Side-chain edits in a nanobody designed against a DUF1828 protein

The target is the DUF1828 domain-containing protein of Companilactobacillus mishanensis, or possibly one domain of it.

Target sequence: MDEPEYLVFPFEIKDFGKIKMRLIRNKGMVTLSDEGKVQMYVKNNDISQSVISHFLEKYKVKQHGKELFVIVPENELKMAKDRLLQAILGILVN

Starting nanobody, numbered sequentially along the chain: QVQLQESGGGLVQAGDSLRLSCAASGRTSSISAMGWFRQAPGKEREFVAASDDDTFYLDSVKGRFTISRNNAKNTVYLQMNSLKPEDTAVYYCVAFPRSGSSGSIPIKGGGYWGQGTQVTVSS

Here is the predicted structure of the unmutated complex.
Amino acid sequence: MDEPEYLVFPFEIKDFGKIKMRLIRNKGMVTLSDEGKVQMYVKNNDISQSVISHFLEKYKVKQHGKELFVIVPENELKMAKDRLLQAILGILVN
Amino acid sequence: QVQLQESGGGLVQAGDSLRLSCAASGRTSSISAMGWFRQAPGKEREFVAASDDDTFYLDSVKGRFTISRNNAKNTVYLQMNSLKPEDTAVYYCVAFPRSGSSGSIPIKGGGYWGQGTQVTVSS
């Protein structure tokens, strides 16, 4: 039985909650995903899409629909975690 | 409420070092993490470094800047070495509240912010 795996960060943002990243492992690769939570917050708080695009490009974070994510080899998980976290923090404080 | 008091900014030359300090006071038991953001003229505020159980850095400062924290004093430090003109910015201390803190005062970006301290690096 496979339960969803999450990385939970202590960074608490008002009206957003804790930053959580779903971790998905597949064939030696890992995906870290915000499950669309950042874009939902952005819509509800009228944050500009240009701010989002800036930080996604800066930290090499991909987007599909509302989902923000990073895909890397498993041995690069710590770096992927840092990249996604930096993008999310940049978006939420601007 | 949490109040943040920053110090250590100034005007320096490229290659110099500075050490920023930020002390939190007030309802400090509500703080989970502390860190630094910066804003250069004409740019958006960007994350620089944060400390809780781990440390996180902006890639361009990694290896040059070191964040440290004294939890007993609710104080965070940013040691900035090998400063470059592109590090010129207002540096803001930030404190992030714990989840579920009731009565938290709304502030921009969901955290508590200092007034900022200017760092200017001339070439």
């Amino acid at each position: 039985m496979d339960e969803p795996e999450y990385l939970v960060f202590p960074f608490e943002i008002k009206d957003f909650g804790k930053i959580k990243m779903r971790l998905i492992r597949n064939k030696g690769m890992v995906t870290l995903s915000d499950e669309g939570k950042v874009q939902m917050y952005v819509k509800n708080n009228d944050i500009s899409q240009s701010v989002i695009s800036h930080f996604l490009e800066k930290y090499k974070v991909k987007q599909h629909g509302k989902e923000l994510f990073v895909i890397v080899p498993e041995n690069e998980l710590k770096m992927a975690k840092d990249r996604l976290l930096q993008a999310i923090l940049g978006i939420l404080v601007n | 409420q949490v109040q943040l008091q920053e110090s250590g900014g100034g005007l320096v030359q490229a290659g110099d070092s500075l050490r920023l300090s930020c002390a939190a006071s007030g309802r400090t038991s509500s703080i989970s993490a502390m860190g630094w953001f910066r804003q250069a003229p004409g740019k958006e505020r960007e994350f620089v470094a944060a400390s809780d159980d781990d440390t996180f850095y902006l890639d361009s400062v990694k290896g040059r800047f070191t964040i440290s924290r004294n939890n007993a004093k609710n104080t965070v430090y940013l040691q900035m070495n090998s400063l470059k003109p592109e590090d010129t910015a207002v540096y803001y201390c930030v404190a992030f509240p714990r989840s579920g803190s009731s009565g938290s005062i709304p502030i921009k970006g969901g955290g508590y912010w200092g007034q900022g301290t200017q760092v200017t690096v001339s070439s």

However plausible, the structures and binding effects described here are computed and have not been measured.

1. Under G111L, in CDR3, the interface is predicted to become stronger than in the starting design. Glycine makes no lasting contact, whereas leucine grazes the target's E12, I13 and V93. The contact is light, but a nonpolar side chain plausibly suits the latter two. This variant becomes the reference, the best design so far, on which further edits are made.

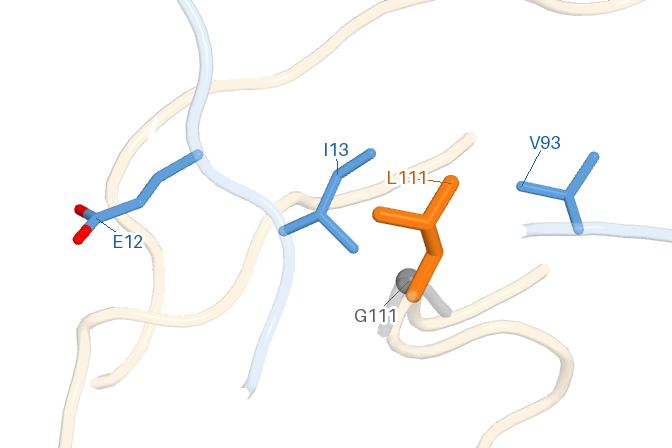
G111L beside target E12, I13 and V93, with the old side chain gray, the new one orange and target residues blue. Throughout, dashed lines are the polar contacts of just the one model drawn; a bond that most other predictions lack is treated as absent in the text.

2. What L111K does to predicted binding, relative to the reference, is reduce it. Lysine loses leucine's light contacts and forms no lasting ones, even with the target's acidic E12. This CDR3 position appears to prefer a hydrophobic group to a charge, and leucine stays.

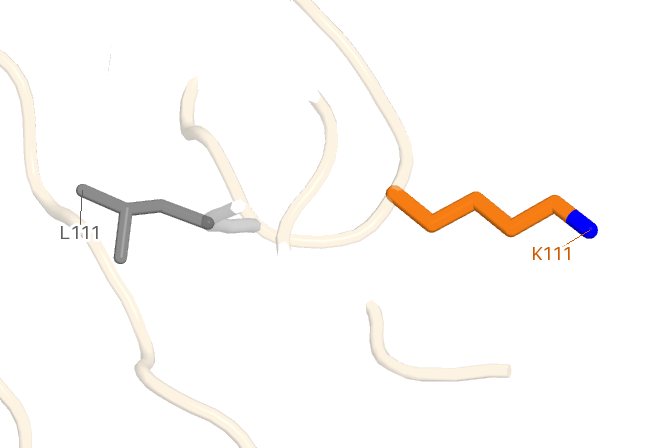
L111K, with the old binder laid onto the new pose and no target residue near enough to draw.

3. With K108R present in CDR3, the binder's modelled hold on the target stays about the same. Lysine only brushes target V93, while arginine hydrogen-bonds to its backbone. Binder E44 also gains contact with target N94, but binder A33 leaves target F11, so gains and losses may cancel. The edit is set aside.

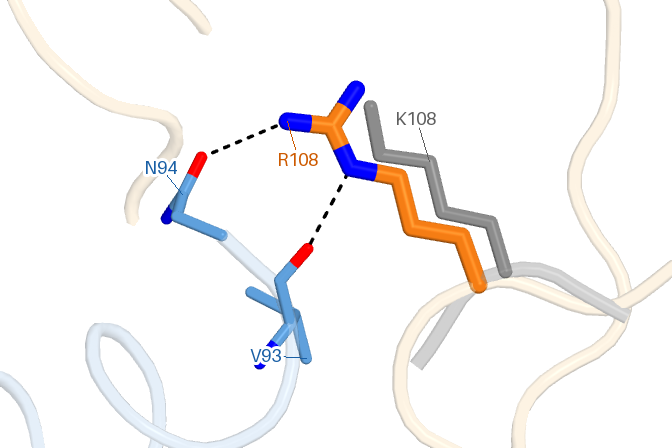
K108R with target V93 and N94.

4. The variant combining D52T and L58A in CDR2 with S102W and K108R in CDR3 is predicted to be a stronger binder than the reference. T52 keeps aspartate's contact with target P10 and adds F11, a ring likely to prefer threonine's methyl group to a carboxylate. A58 gives up leucine's packing against target D82 and Q86, barely reaching the latter, while the neighbouring binder D59 now hydrogen-bonds to Q86. W102 lies against target E12, K14 and G17, where serine had no stable contact, and R108 hydrogen-bonds to target N94 and the V93 backbone. The salt bridge to target K58 passes from binder E44 to E46. No single edit can be credited, and all four enter the reference.

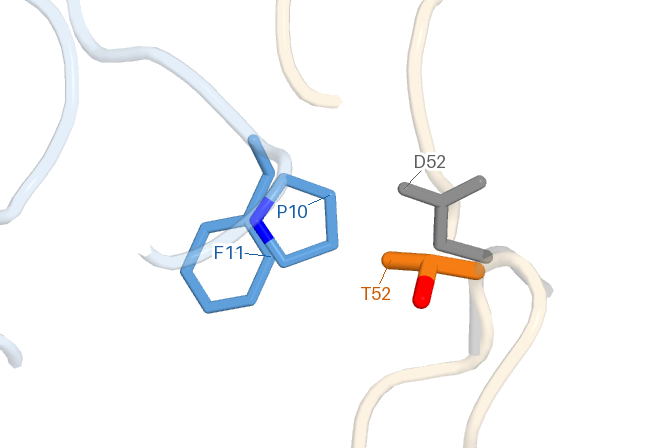
D52T with target P10 and F11, the old binder laid onto the new pose.

5. For G110I, in CDR3, the affinity prediction is a decline from the reference. Isoleucine packs against target I13, L92 and V93, but glycine's backbone hydrogen bond to target K14 disappears, as do bonds from binder D59 to target Q86 and binder R108 to target V93. The loop probably needs glycine's flexibility more than extra hydrophobic contact, and G110 is retained.

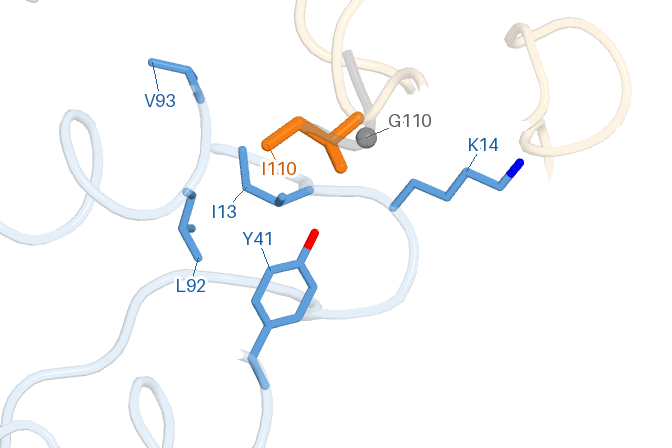
G110I among target I13, K14, Y41, L92 and V93.

6. Under G103M, in CDR3, the computed interface becomes neither stronger nor weaker. Glycine just reaches target K14, and methionine settles against nothing, suggesting that this side chain points away from the interface. The reference is unchanged.

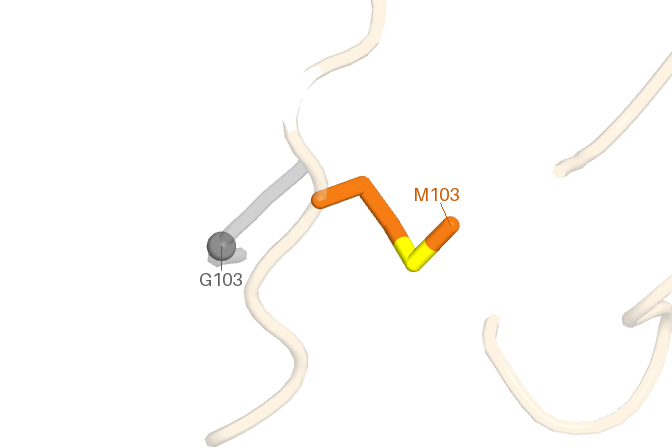
G103M, with no target residue close enough to be shown.

7. The effect of T52I, in CDR2, on predicted binding is to reduce it sharply. Isoleucine meets target P10 and F11 just as threonine does, but binder F56 loses both, and binder S99 loses its backbone hydrogen bond to target E12. The larger side chain may crowd its aromatic neighbour off the target. Threonine is kept.

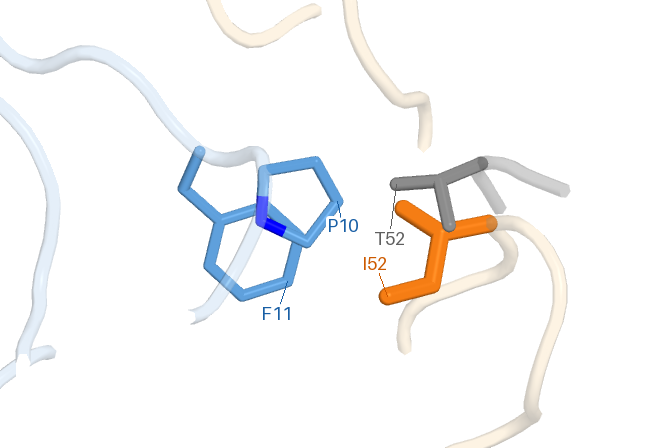
T52I against target P10 and F11.

8. With F96H in CDR3, the binder's hold is expected to loosen greatly. Phenylalanine rests on target F11 and I13. Histidine keeps F11 but trades I13 for E12, hydrogen-bonding to its backbone. The binder shifts, and although its A50, V94 and L111 now meet target F11, its F56 leaves that ring and its D59 lets go of target Q86. A polar ring seems a poor substitute on this hydrophobic surface, so F96 remains.

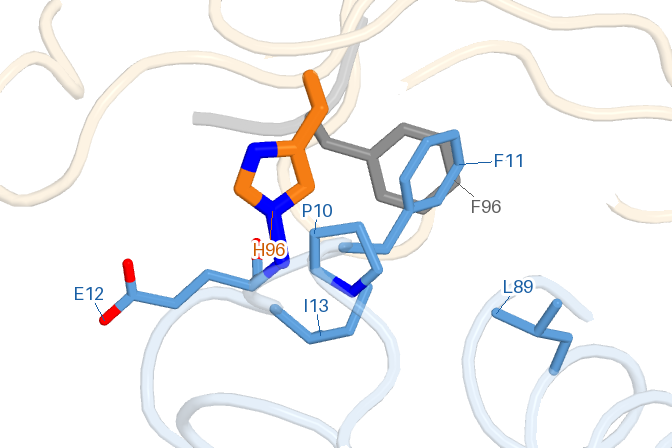
F96H with target P10, F11, E12, I13 and L89.

9. The variant carrying S32G in CDR1 and F96L, R98L and L111H in CDR3 is predicted to be a much weaker binder than the reference. In the reference, F96 packs against target F11 and I13 and L111 against I13, while S32 skims target P10 to E12 and R98 skims E12. The variant cannot be placed reliably on the target. Altering both hydrophobic partners of I13 is a plausible cause, but the edits cannot be separated, and none is kept.

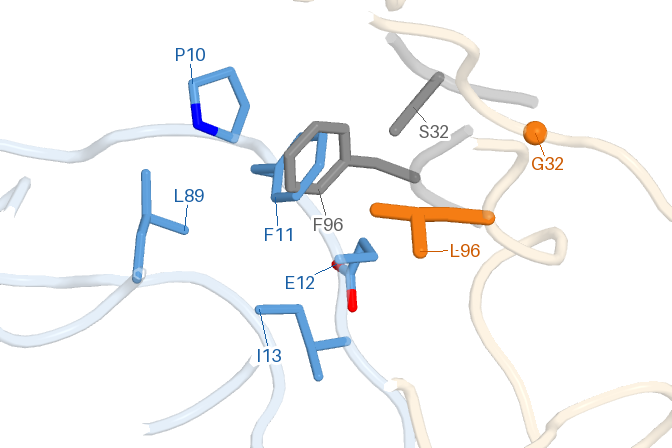
F96L and S32G with target P10, F11, E12, I13 and L89.

10. The affinity forecast for G109V, in CDR3, is a decline from the reference. Glycine sits loosely near target I13, Y41, L92 and V93. Valine packs against I13 and V93 and forms a backbone hydrogen bond with target K14, yet binder R108 loses its bond to the V93 backbone. As at position 110, a branched residue may distort the loop, and glycine stays.

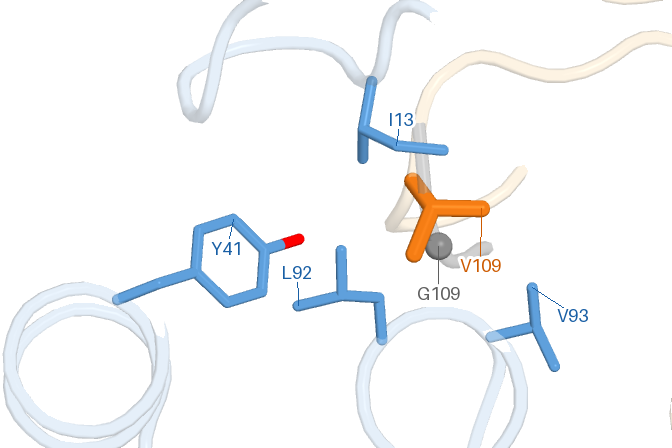
G109V near target I13, Y41, L92 and V93.

11. Under F56W, in CDR2, the modelled interface becomes stronger. Tryptophan meets the same target residues as phenylalanine, namely F9, P10, F11 and L85, and its broader ring probably covers this hydrophobic patch more fully. Binder A50 also comes against target F11, although binder L111 slips from target I13. W56 joins the reference.

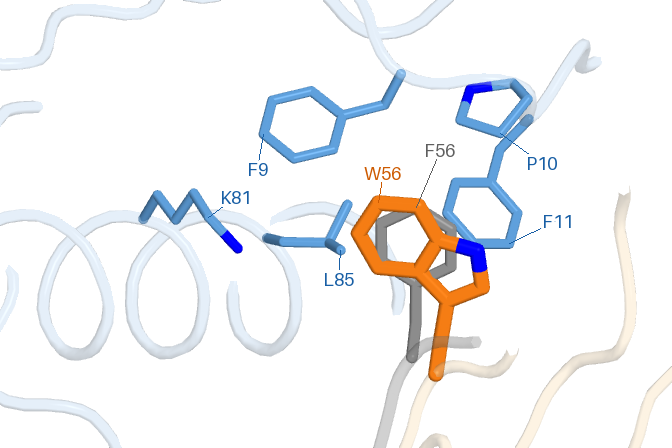
F56W with target F9, P10, F11, K81 and L85.

12. What P97V, in CDR3, does to computed binding is reduce it severely. Proline lies against target E12, whereas with valine no trustworthy arrangement of the complex emerges. Since the two residues are similar in size, the likely loss is proline's restraint on the backbone next to binder F96. Proline is retained.

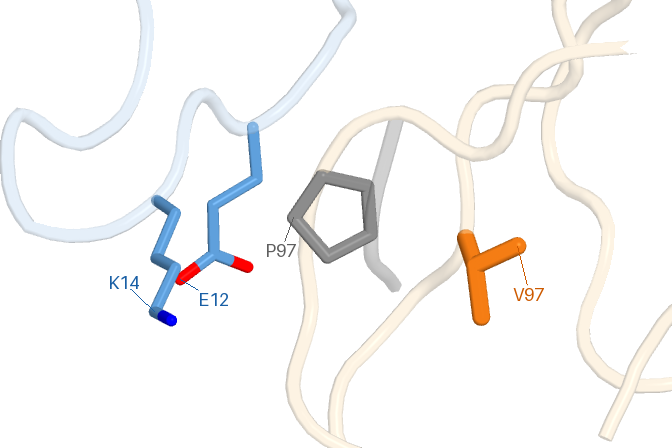
P97V with target E12 and K14.

13. With A50E and D59Y in CDR2 and S99T and R108N in CDR3, the predicted hold loosens greatly. E50 still meets target F11, but places a charge against its ring. Y59 relieves aspartate's like-charge approach to target D82, packing on D82 and M79 and bonding to the D82 backbone, but forfeits the hydrogen bonds to target Q86. T99 keeps serine's side-chain bond to target E12 without the backbone one, and N108 loses arginine's bond to target V93. The binder shifts, its W56 leaves target F11 and L85, and its E46 salt bridge to target K58 breaks. Responsibility cannot be divided among the edits, and all are discarded.

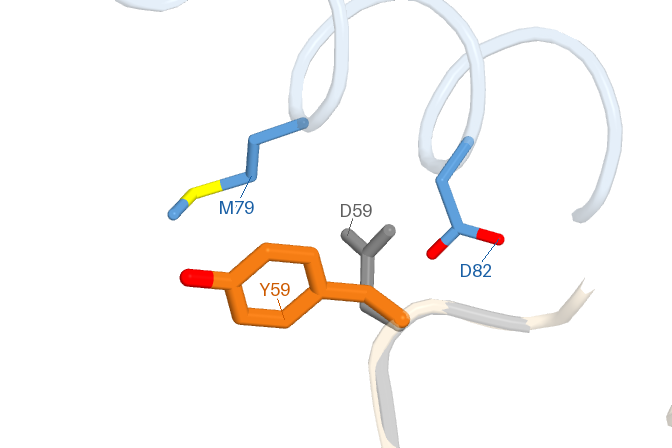
D59Y with target M79 and D82, the old binder laid onto the new pose.

14. The I105V variant, edited in CDR3, is expected to be a stronger binder than the reference. Both side chains pack against target K14, so the local contact does not explain the gain. Elsewhere, binder A33 meets target F11, and binder E44 hydrogen-bonds to target H54 and takes over the K58 salt bridge from binder E46. Binder T52 leaves target P10, and binder D59 loses its backbone bond to target Q86. The smaller residue may let the nanobody seat differently, and V105 is carried forward.

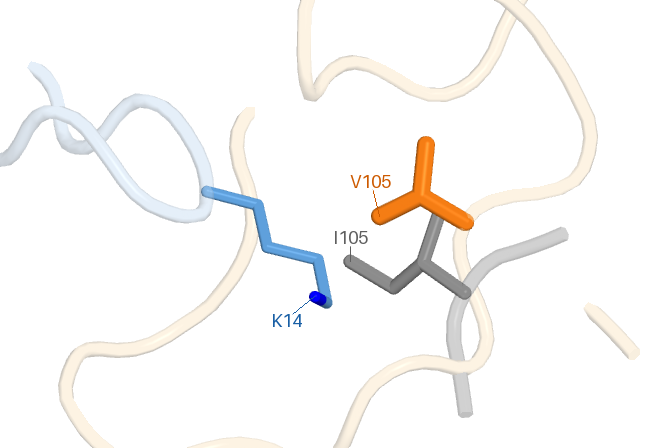
I105V against target K14.

15. For S51D in CDR2 with S99R, R108Y and G110L in CDR3, the affinity prediction is a steep decline. In the reference, S51 grazes target F11, S99 lies against E12, R108 engages V93 and N94, and G110 pairs its backbone with K14. The variant has no dependable modelled position. Replacing G110 was already unfavorable with isoleucine, but any of these edits may contribute, and none is adopted.

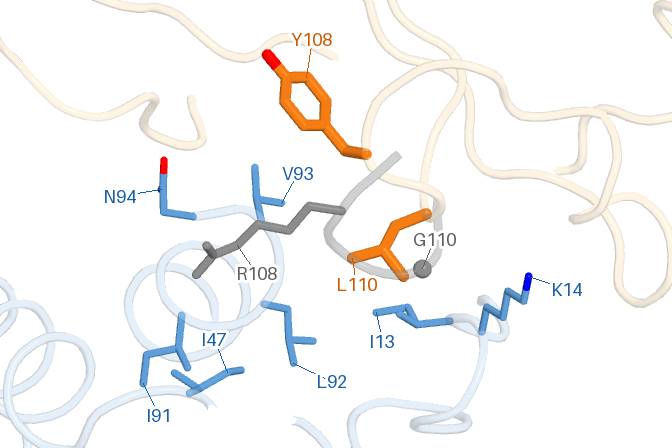
G110L and R108Y with target I13, K14, I47 and I91 to N94.

16. Under A33I, in CDR1, the interface is predicted to become weaker. Isoleucine adds target P10 to alanine's contact with F11. Meanwhile, binder E44 loses its hydrogen bond to target H54 and its contact with N94, and the salt bridge to target K58 returns to binder E46. Extra bulk beside F11 may alter how the nanobody sits, and alanine is kept.

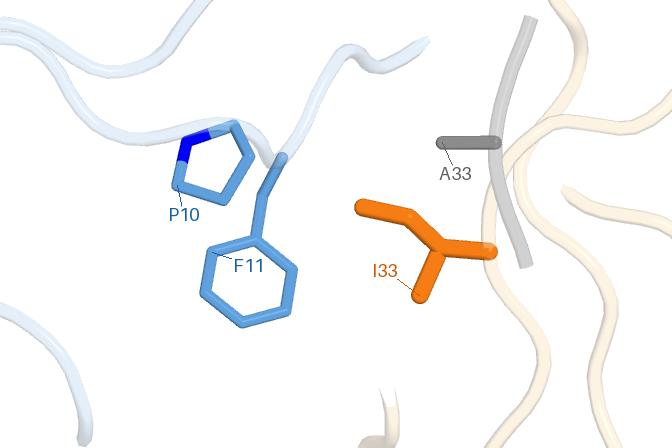
A33I with target P10 and F11.

17. The effect of W56Y, in CDR2, on modelled binding is to reduce it. Tryptophan now spans target V8, F9, P10, F11, K81 and L85, of which tyrosine keeps only F9, F11 and L85. Binder E44 again parts from target H54 and K58. Together with the phenylalanine comparison, this suggests that the patch rewards a large ring surface. W56 stays.

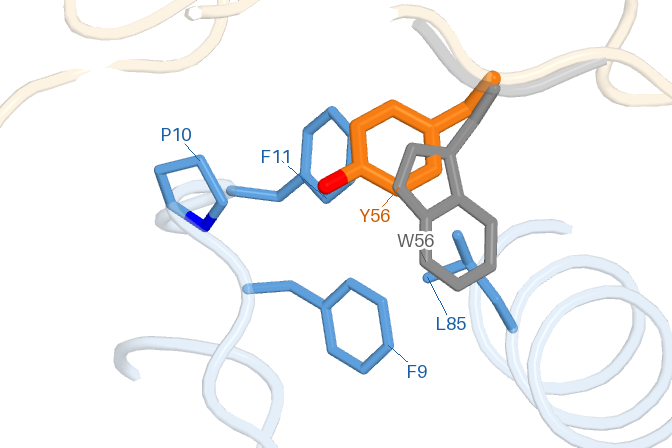
W56Y with target F9, P10, F11 and L85, the old binder laid onto the new pose.

18. With R108Q in CDR3, the binder's computed hold loosens. Arginine packs against target V93 and N94 and hydrogen-bonds to the N94 backbone, whereas glutamine barely reaches V93. Binder A33 leaves target F11, and binder E44 loses its bonds to target H54 and K58. Because lysine earlier matched arginine with little contact, positive charge near the end of the target chain may matter more than the hydrogen bond. R108 is retained.

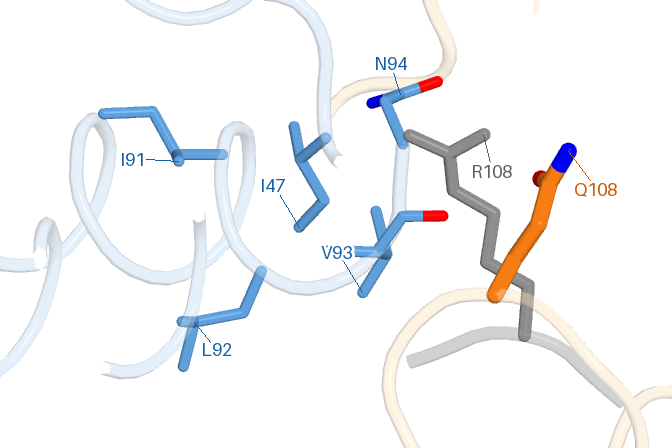
R108Q with target I47, I91, L92, V93 and N94.

19. The variant with A50K, D54Q and Y57H in CDR2 and S99L in CDR3 is predicted to be a far weaker binder than the reference. In the reference, A50 packs against target F11 and S99 against E12, while D54 skims P10 and F11 and Y57 skims D82. No credible pose is found for the variant. A long, charged lysine beside F11 is a reasonable suspect, though it is not tested alone. These edits are not kept.

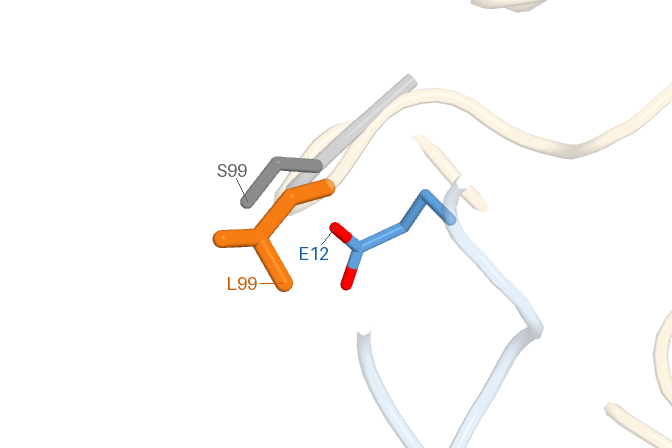
S99L near target E12, the variant laid onto the earlier design's pose.

The best design overall is that of variant 14, carrying D52T, F56W, L58A, S102W, I105V, K108R and G111L. Its interface is modelled with confidence, and its predicted binding is far better than that of the starting nanobody.

Final sequence: QVQLQESGGGLVQAGDSLRLSCAASGRTSSISAMGWFRQAPGKEREFVAASTDDTWYADSVKGRFTISRNNAKNTVYLQMNSLKPEDTAVYYCVAFPRSGSWGSVPIRGGLYWGQGTQVTVSS

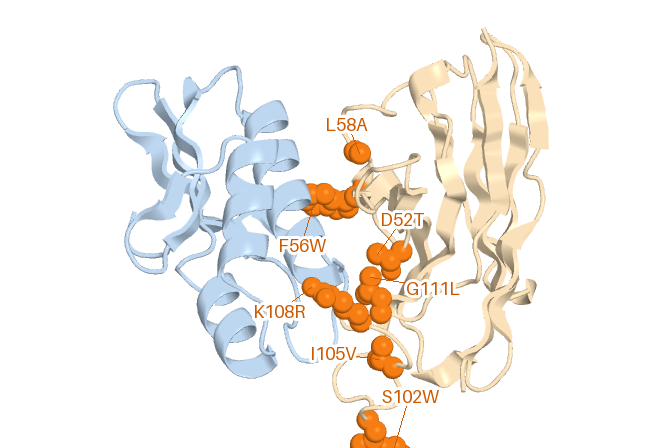
The final complex, with the target pale blue, the binder pale orange and side chains that differ from the start as orange spheres.

The predictions favor a binder that covers the target's F9 to K14 loop and the helical face bearing L85, L89 and V93. Around target F11 they favor large, nonpolar aromatics at binder positions 56 and 96, tryptophan and phenylalanine respectively, flanked by the small A33, A50 and T52. Along target E12 to K14 they favor proline at binder position 97, valine over isoleucine at 105, leucine at 111 and glycines at 109 and 110, the last forming a backbone bond to K14. Near target V93 and N94, a long, positively charged residue suits binder position 108. The framework residues F37, F47 and W113, never varied, cover target L89 and V93, while the binder's acidic E44 pairs with target H54 and K58.

The predictions disfavor added bulk at binder positions 33 and 52, a polar ring at 96, lysine at 111, and branched replacements for P97, G109 or G110. Charged residues at position 50 are also suspect, though they appear only alongside other edits. On this target, an edit that adds contacts of its own can still lower predicted affinity when its neighbours lose theirs.